How does a binder grip a surface where greasy side chains lie among acidic ones and exposed backbone? It must cover the nonpolar parts without stranding polar groups that would otherwise bond to water. That is the problem posed by this site on a Gemmatimonadota protein containing a ribosomal protein eL8/eL30/eS12/Gadd45 domain.

Target sequence: MIGMDAAQQRKLVGLIGLGVRGRGAIIGVQQVREAARRGKLHLAIAAPDASSNSLEKVLPLLHARGITVVAGPSAVELGSAAGREATAVIGIVDKGLAKGIRALSLGPMPDTRRDGEELG

Starting nanobody: QVQLVESGGGVVQAGGSLRLSCAASGSGVTLLEMAWYRQAPGNVRRLVAAIWLRANFTNYEDSVRGRFTISRDNAENTVSLQMNSLKPEDTAIYYCNVKYQRYGSTSTEQSWGQGTQVTVSS

Computed backbone of the complex, before any changes:
């Protein structure tokens, strides 16, 4: 799983919204598990604050299938990105969208300093 | 805000081992995920390993799978990265990262450590 700064998080939220509107994203634990079993997922985004029960139902299955899991924003924020209530996981079925999201996950953190605005 | 203290870096011969440690401290927060990233000269900072604190789940970059192990100390906010079979390409500054929420918030925040140098000589 890969961390993101605030700008990357905003881009992720935008890409998820596009995915939902374009039918390139699947929402929720049960739907994501089903899509993973059918070999339809290219990537998943999971909320780190989701319940242990939800995470344990989905993360081991995704790992076993070789599906990349991106650590997303909170469950409330992830749900909002999809136009929904709090959501533990979103699955990406569109290859192009998955590639765009992976690029954010590998995105630039160009130096050894912390971001100035993120220092405490 | 959460503060991170990293330790354990150094210089080691190829094939050797190192253990990194990262302790998180802060009040009024729930810790969600702790991770190690690394940045080699001229490259971007990339994930090495992560542990999800609300689930029993760990994840690794492909190049370190089977050689590195991330673990959490029982009942503590400290994670370690055991690095075995080290290679010169593992040379980098290693950074600890934590994702957390303040009590009452629905937003996720993060903090970074200052980094610790790992150098693997051939």
């Amino acid at each position: 799983m890969i961390g993101m700064d605030a700008a990357q998080q905003r881009k992720l939220v935008g890409l998820i919204g596009l995915g939902v509107r374009g039918r390139g994203a699947i929402i929720g634990v049960q739907q994501v598990r089903e899509a993973a079993r059918r070999g339809k997922l290219h990537l998943a985004i999971a909320a780190p604050d989701a319940s242990s029960n939800s995470l344990e139902k989905v993360l081991p299955l995704l790992h076993a299938r070789g599906i990349t899991v991106v650590a997303g924003p909170s469950a409330v924020e992830l749900g909002s990105a999809a136009g929904r209530e709090a959501t533990a996981v979103i699955g990406i079925v569109d290859k192009g969208l998955a590639k765009g999201i992976r690029a954010l996950s590998l995105g630039p953190m160009p130096d050894t300093r912390r971001d100035g605005e993120e220092l405490g | 805000q959460v503060q991170l203290v990293e330790s354990g870096g150094g210089v080691v011969q190829a094939g050797g081992s190192l253990r990194l440690s990262c302790a998180a401290s802060g009040s009024g927060v729930t810790l969600l995920e702790m991770a190690w990233y690394r940045q080699a000269p001229g490259n971007v900072r990339r994930l090495v390993a992560a542990i999800w604190l609300r689930a029993n789940f760990t994840n690794y970059e492909d190049s370190v799978r089977g050689r590195f192990t991330i673990s959490r100390d029982n009942a503590e906010n400290t994670v370690s990265l055991q690095m075995n079979s080290l290679k010169p390409e593992d040379t980098a500054i290693y950074y600890c990262n934590v994702k957390y929420q303040r009590y009452g918030s629905t937003s996720t925040e993060q903090s970074w450590g200052q980094g610790t140098q790992v150098t693997v000589s051939s």

The structures and binding effects described here, however plausible, are computed and have not been measured. Residues are numbered sequentially along each chain, without an antibody numbering scheme, and all mutations are in the nanobody. Each mutant is built on and compared with the reference, the best design so far.

## Positions 55 and 106

What happens when Ala55Gly in CDR2 joins Thr106Glu in CDR3? The mutant scores below the starting design. Ala55 rests against target Leu55, whereas glycine only grazes target Ser52 and Glu56. Glu106 retains threonine's contacts with target Ser74 and Val76, but the nanobody shifts and its Arg54 loses a backbone hydrogen bond to target Ser52. Either mutation could be responsible.

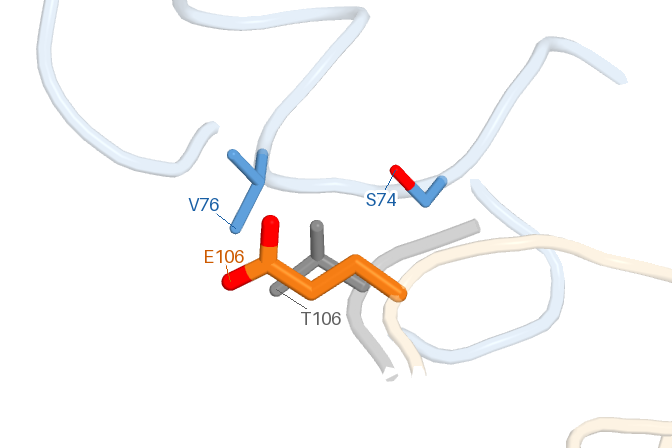
Thr106Glu beside target Ser74 and Val76, with the old side chain gray, the new one orange and target residues blue. In every panel, a dashed line is a polar contact in that particular model; the discussion ignores those that don't recur across predictions.

## Position 59

How does Asn59Arg in CDR2 fare? It is predicted to destabilize the complex. Asparagine has no lasting contact, while arginine reaches target Ser105 with a hydrogen bond. However, the pose moves, and nanobody Phe57 trades target His63 for Val69. The new bond apparently does not pay for the rearrangement.

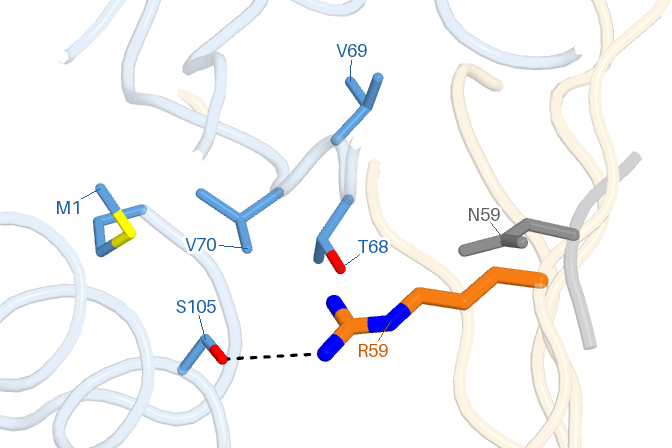
Asn59Arg with target Val69, Val70 and Ser105.

## Position 99

What does Lys99Gln do in CDR3? It is predicted to stabilize the complex greatly and becomes the reference. Lysine lies against target Ala71, while glutamine meets target Ile2. Nanobody Tyr37, Thr108 and Trp112 also gain contacts with target Ile2, Ser74 and Gly3, respectively. Removing a charge from nonpolar surroundings probably lets the surfaces close together.

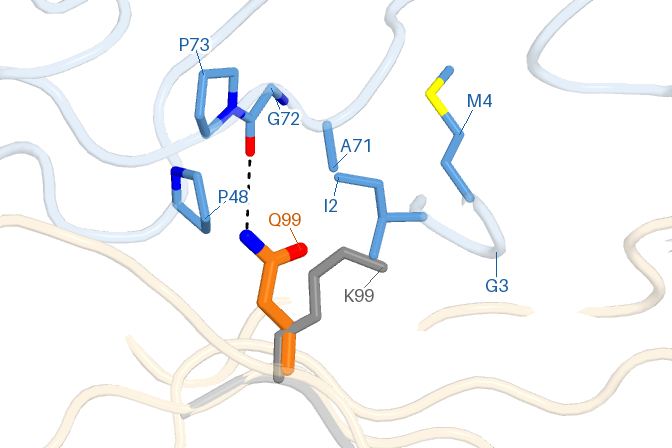
Lys99Gln with target Ile2, Pro48 and Ala71.

## Positions 54 and 57

What comes of Arg54Tyr with Phe57Trp in CDR2? The pair scores far below the reference, with no reliable binding arrangement. In the reference, Arg54 lies along target Asp49, hydrogen-bonds to the backbone of target Asp49 and Ala50, and uses its own backbone to bond with target Ser52. Phe57 covers target Leu59 and His63. Lost polar contacts or tryptophan's bulk could each explain the drop.

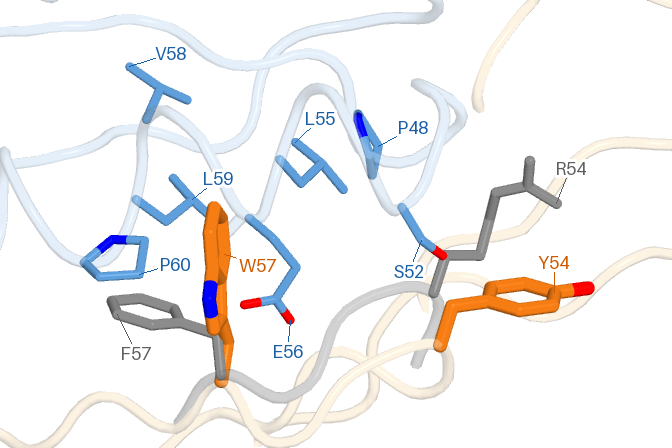
Arg54Tyr and Phe57Trp laid onto the earlier design's pose, near target Ser52, Leu55 and Leu59.

## Positions 54 and 56

What about Arg54Gly with Asn56Thr, also in CDR2? This mutant is predicted to destabilize the complex severely, and its placement is uncertain. Asn56 only brushes target Glu56, so losing arginine's hydrogen bonds is the likelier cause, though the pair cannot establish that.

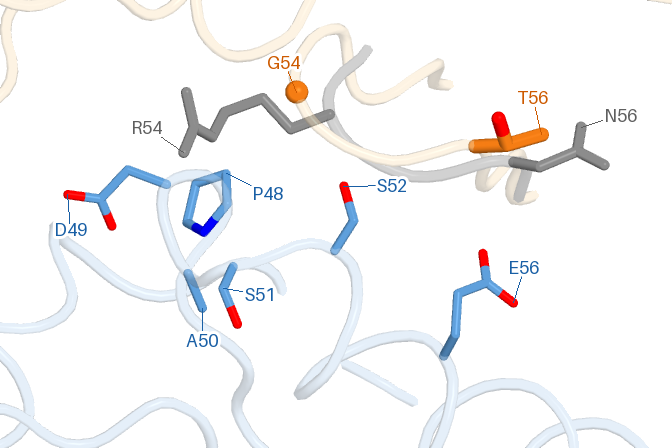
Arg54Gly and Asn56Thr near target Asp49, Ala50 and Glu56.

## Position 107

How does Ser107Thr in CDR3 compare? It scores below the reference. Both side chains touch target Glu77, but nanobody Trp52 loses target Val69, and Arg54 loses its bond to target Ala50. The local contacts do not explain these distant losses.

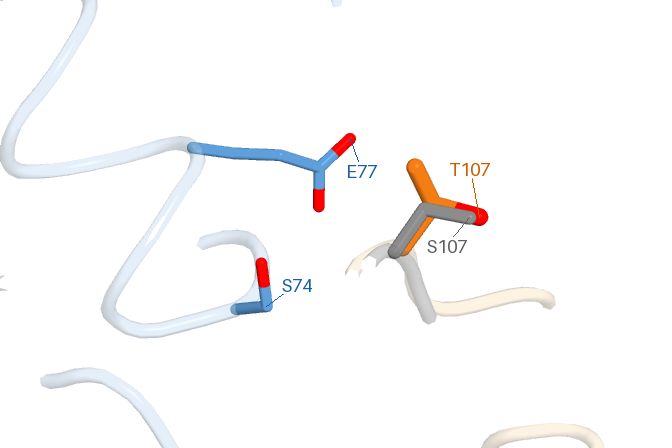
Ser107Thr with target Ser74 and Glu77.

## Positions 54 and 108

What follows from Arg54Leu in CDR2 and Thr108Lys in CDR3? Together they score far below the reference and yield no dependable pose. Leucine's side chain cannot donate arginine's hydrogen bonds, and lysine puts a long, charged group where threonine meets target Ser74. Both may contribute.

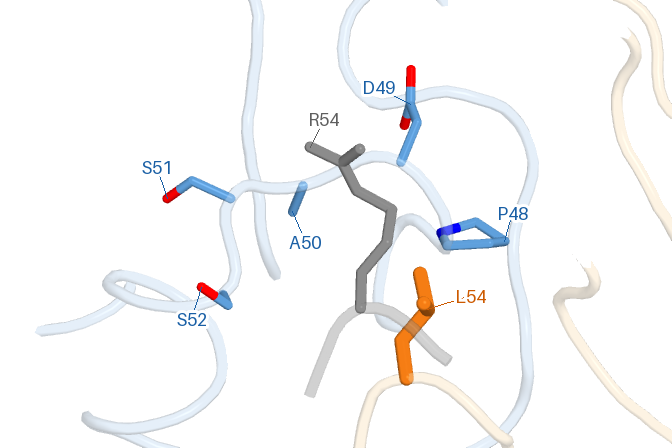
Arg54Leu near target Asp49, Ala50 and Ser52.

## Positions 32 and 108

And Leu32Lys in CDR1 with Thr108Asn in CDR3? A large destabilization is predicted, without a settled arrangement. Leu32 sits against target Pro48 and Asp49, and Thr108 against target Ser74. Although lysine might pair with the aspartate, it may cover the proline poorly. Its effect cannot be separated from asparagine's.

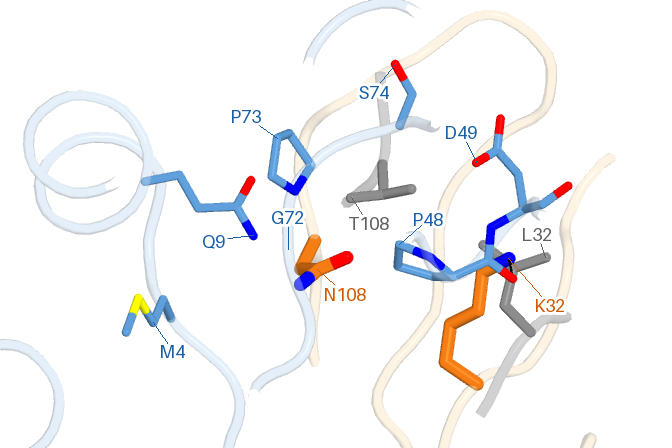
Leu32Lys and Thr108Asn near target Pro48, Asp49 and Ser74.

## Position 56

What is the effect of Asn56Gly in CDR2? The mutant scores below the reference. The faint contact with target Glu56 disappears and the nanobody moves. Its Ala35 gains target Ile2, but Arg54 and Gln101 lose hydrogen bonds to target Ala50 and Asp49, respectively. Glycine may loosen a loop that positions other residues.

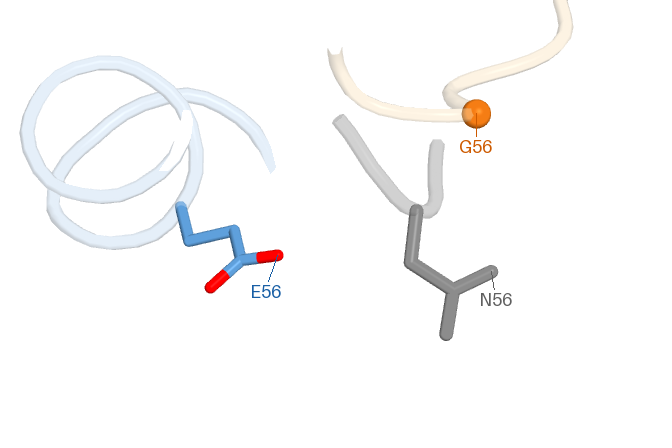
Asn56Gly beside target Glu56.

## Position 32

How does the complex respond to Leu32Phe in CDR1? The mutation is predicted to destabilize it. Like leucine, the ring contacts target Pro48 and Asp49, but its bulk seems to displace CDR2. Nanobody Trp52 leaves target Val69, Phe57 moves from target His63 to Val69, and Arg54 loses its bond to target Ala50.

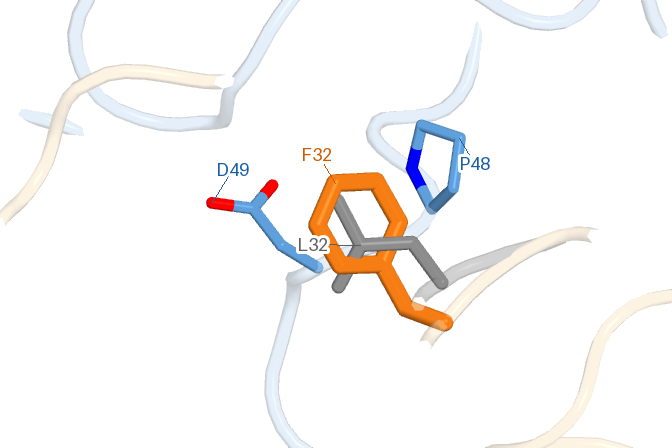
Leu32Phe against target Pro48 and Asp49.

## Position 54

What does Arg54Pro do on its own? It scores far below the reference, and no trustworthy pose emerges. Proline removes the charged side chain that reaches target Asp49 and Ala50, lacks a backbone NH and restricts the loop's shape. The loss could therefore involve both side chain and backbone.

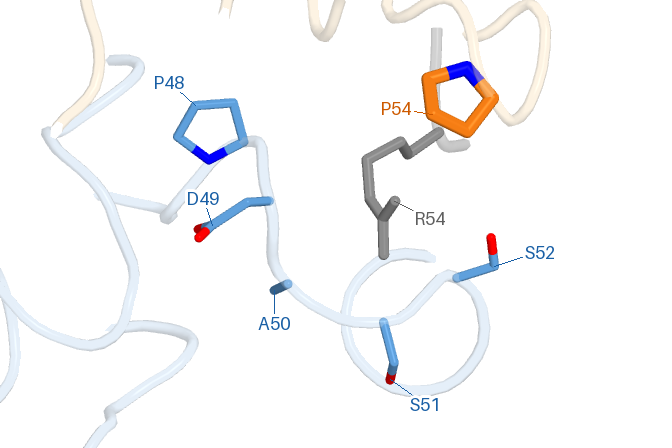
Arg54Pro laid onto the earlier design's pose, near target Asp49, Ala50 and Ser52.

## Positions 54 and 107

Where does Arg54Lys with Ser107Thr land? It scores below the reference. Lysine preserves the contacts with target Asp49 and Ser52 but misses Ala50. Thr107 still touches target Glu77, while nanobody Tyr37 loses its packing against target Gly3. Ser107Thr alone also lowers the score, so lysine's share is unclear. Among the replacements at 54, only lysine leaves a defined pose, suggesting that a long, positive hydrogen-bond donor suits this spot.

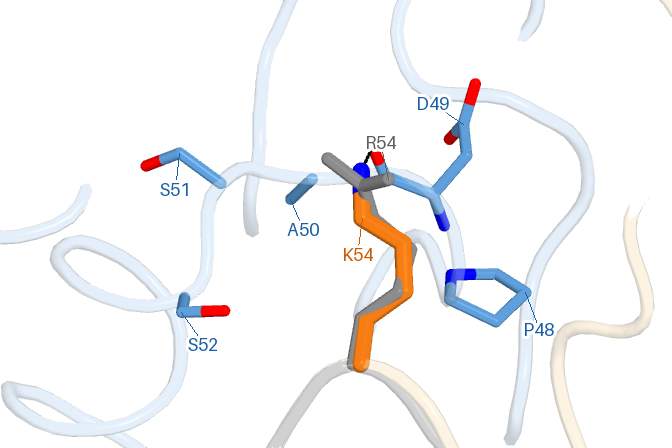
Arg54Lys with target Asp49, Ala50 and Ser52.

## Positions 99 and 103

What do Gln99Ile and Tyr103Pro bring to CDR3? They are predicted to stabilize the complex, and both pass into the new reference. Position 99 moves from target Ile2 to Pro48, a suitable partner for isoleucine. Neither residue at 103 holds a steady contact. Nanobody Trp52 gains target Met1 and Phe57 gains target Pro60, although Arg54's bond to target Ala50 is lost. Better nonpolar packing and a stiffer loop are both possible explanations.

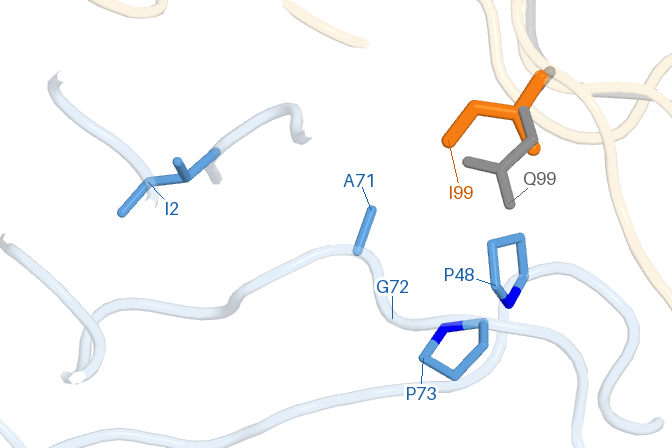
Gln99Ile with target Ile2, Pro48 and Ala71.

## Positions 33 and 107

What results from Glu33Ile in CDR1 with Ser107Thr? This mutant scores above the reference and replaces it. Glutamate touches target Met1, whereas isoleucine nestles against target Ile2 and Pro48. Thr107 firms up a marginal contact with target Glu77, while nanobody Leu47 and Trp52 lose target Met1. Removing a charge from the nonpolar patch plausibly helps, but neither mutation is tested alone in this background.

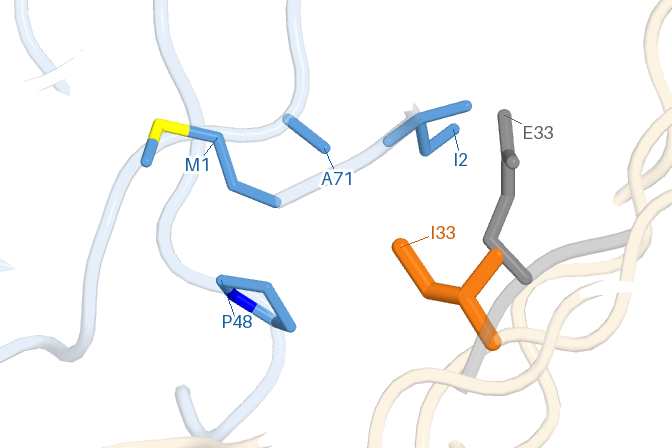
Glu33Ile with target Met1, Ile2 and Pro48.

## Positions 101 and 106

How do Gln101His and Thr106Leu perform in CDR3? The mutant scores about level with the reference, which stays. Histidine gives up glutamine's hydrogen bond to target Asp49. Leu106 keeps target Val76, reaches Glu77 and adds a backbone bond with Ser74. Nanobody Thr107 and Thr108 gain target Gln9, but Ile33 and Tyr37 lose target Ile2, and Tyr37 trades its bond to target Gly3 for contact with Met1. The gains and losses appear to cancel.

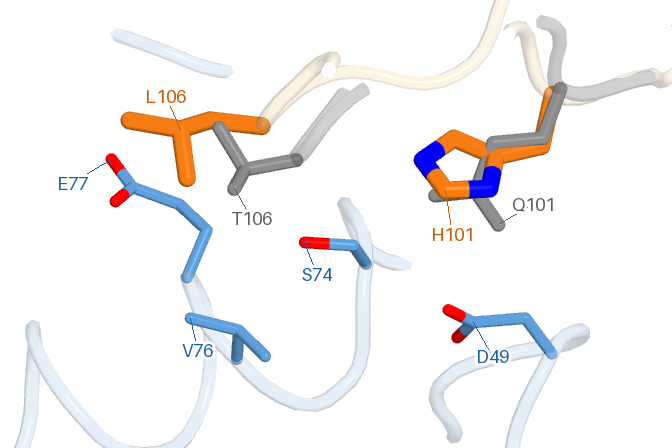
Thr106Leu and Gln101His near target Asp49, Ser74, Val76 and Glu77, with the old binder laid onto the new pose.

## What the target asks of a binder

The best design carries Glu33Ile, Lys99Ile, Tyr103Pro and Ser107Thr. It scores far above the start, with a confidently modelled interface.

Final nanobody: QVQLVESGGGVVQAGGSLRLSCAASGSGVTLLIMAWYRQAPGNVRRLVAAIWLRANFTNYEDSVRGRFTISRDNAENTVSLQMNSLKPEDTAIYYCNVIYQRPGSTTTEQSWGQGTQVTVSS

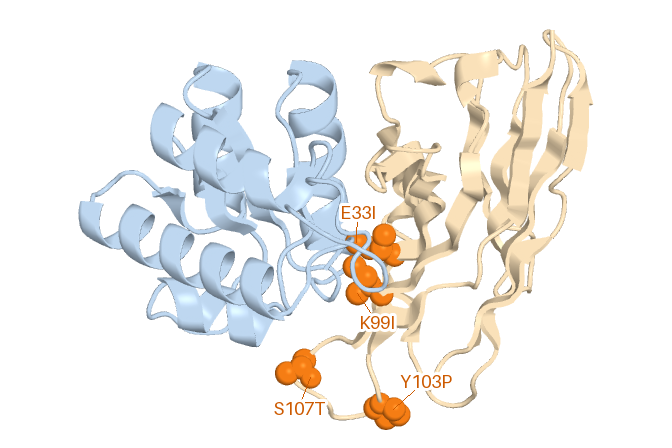
The whole final complex, with the target pale blue, the binder pale orange and side chains that differ from the start as orange spheres.

The predictions favor uncharged side chains over target Met1, Ile2 and Pro48, with isoleucine at nanobody positions 33 and 99 and leucine rather than phenylalanine at 32. Trp52, Ala55 and Phe57 cover the nonpolar surface around target Leu55 and Leu59, although none is tested alone.

Polar contacts border this core. Arginine is preferred at 54, where it bonds to the target's Asp49–Ala50 backbone, and Gln101 also engages target Asp49. Nanobody Tyr37 and Gln110 bond to the target's N-terminal backbone, while threonines 106 to 108 meet target Ser74, Val76 and Glu77.

The predictions argue against charge in the nonpolar patch, uncharged replacements at 54, glycine at 56, and added reach or bulk that displaces CDR2 from its existing contacts.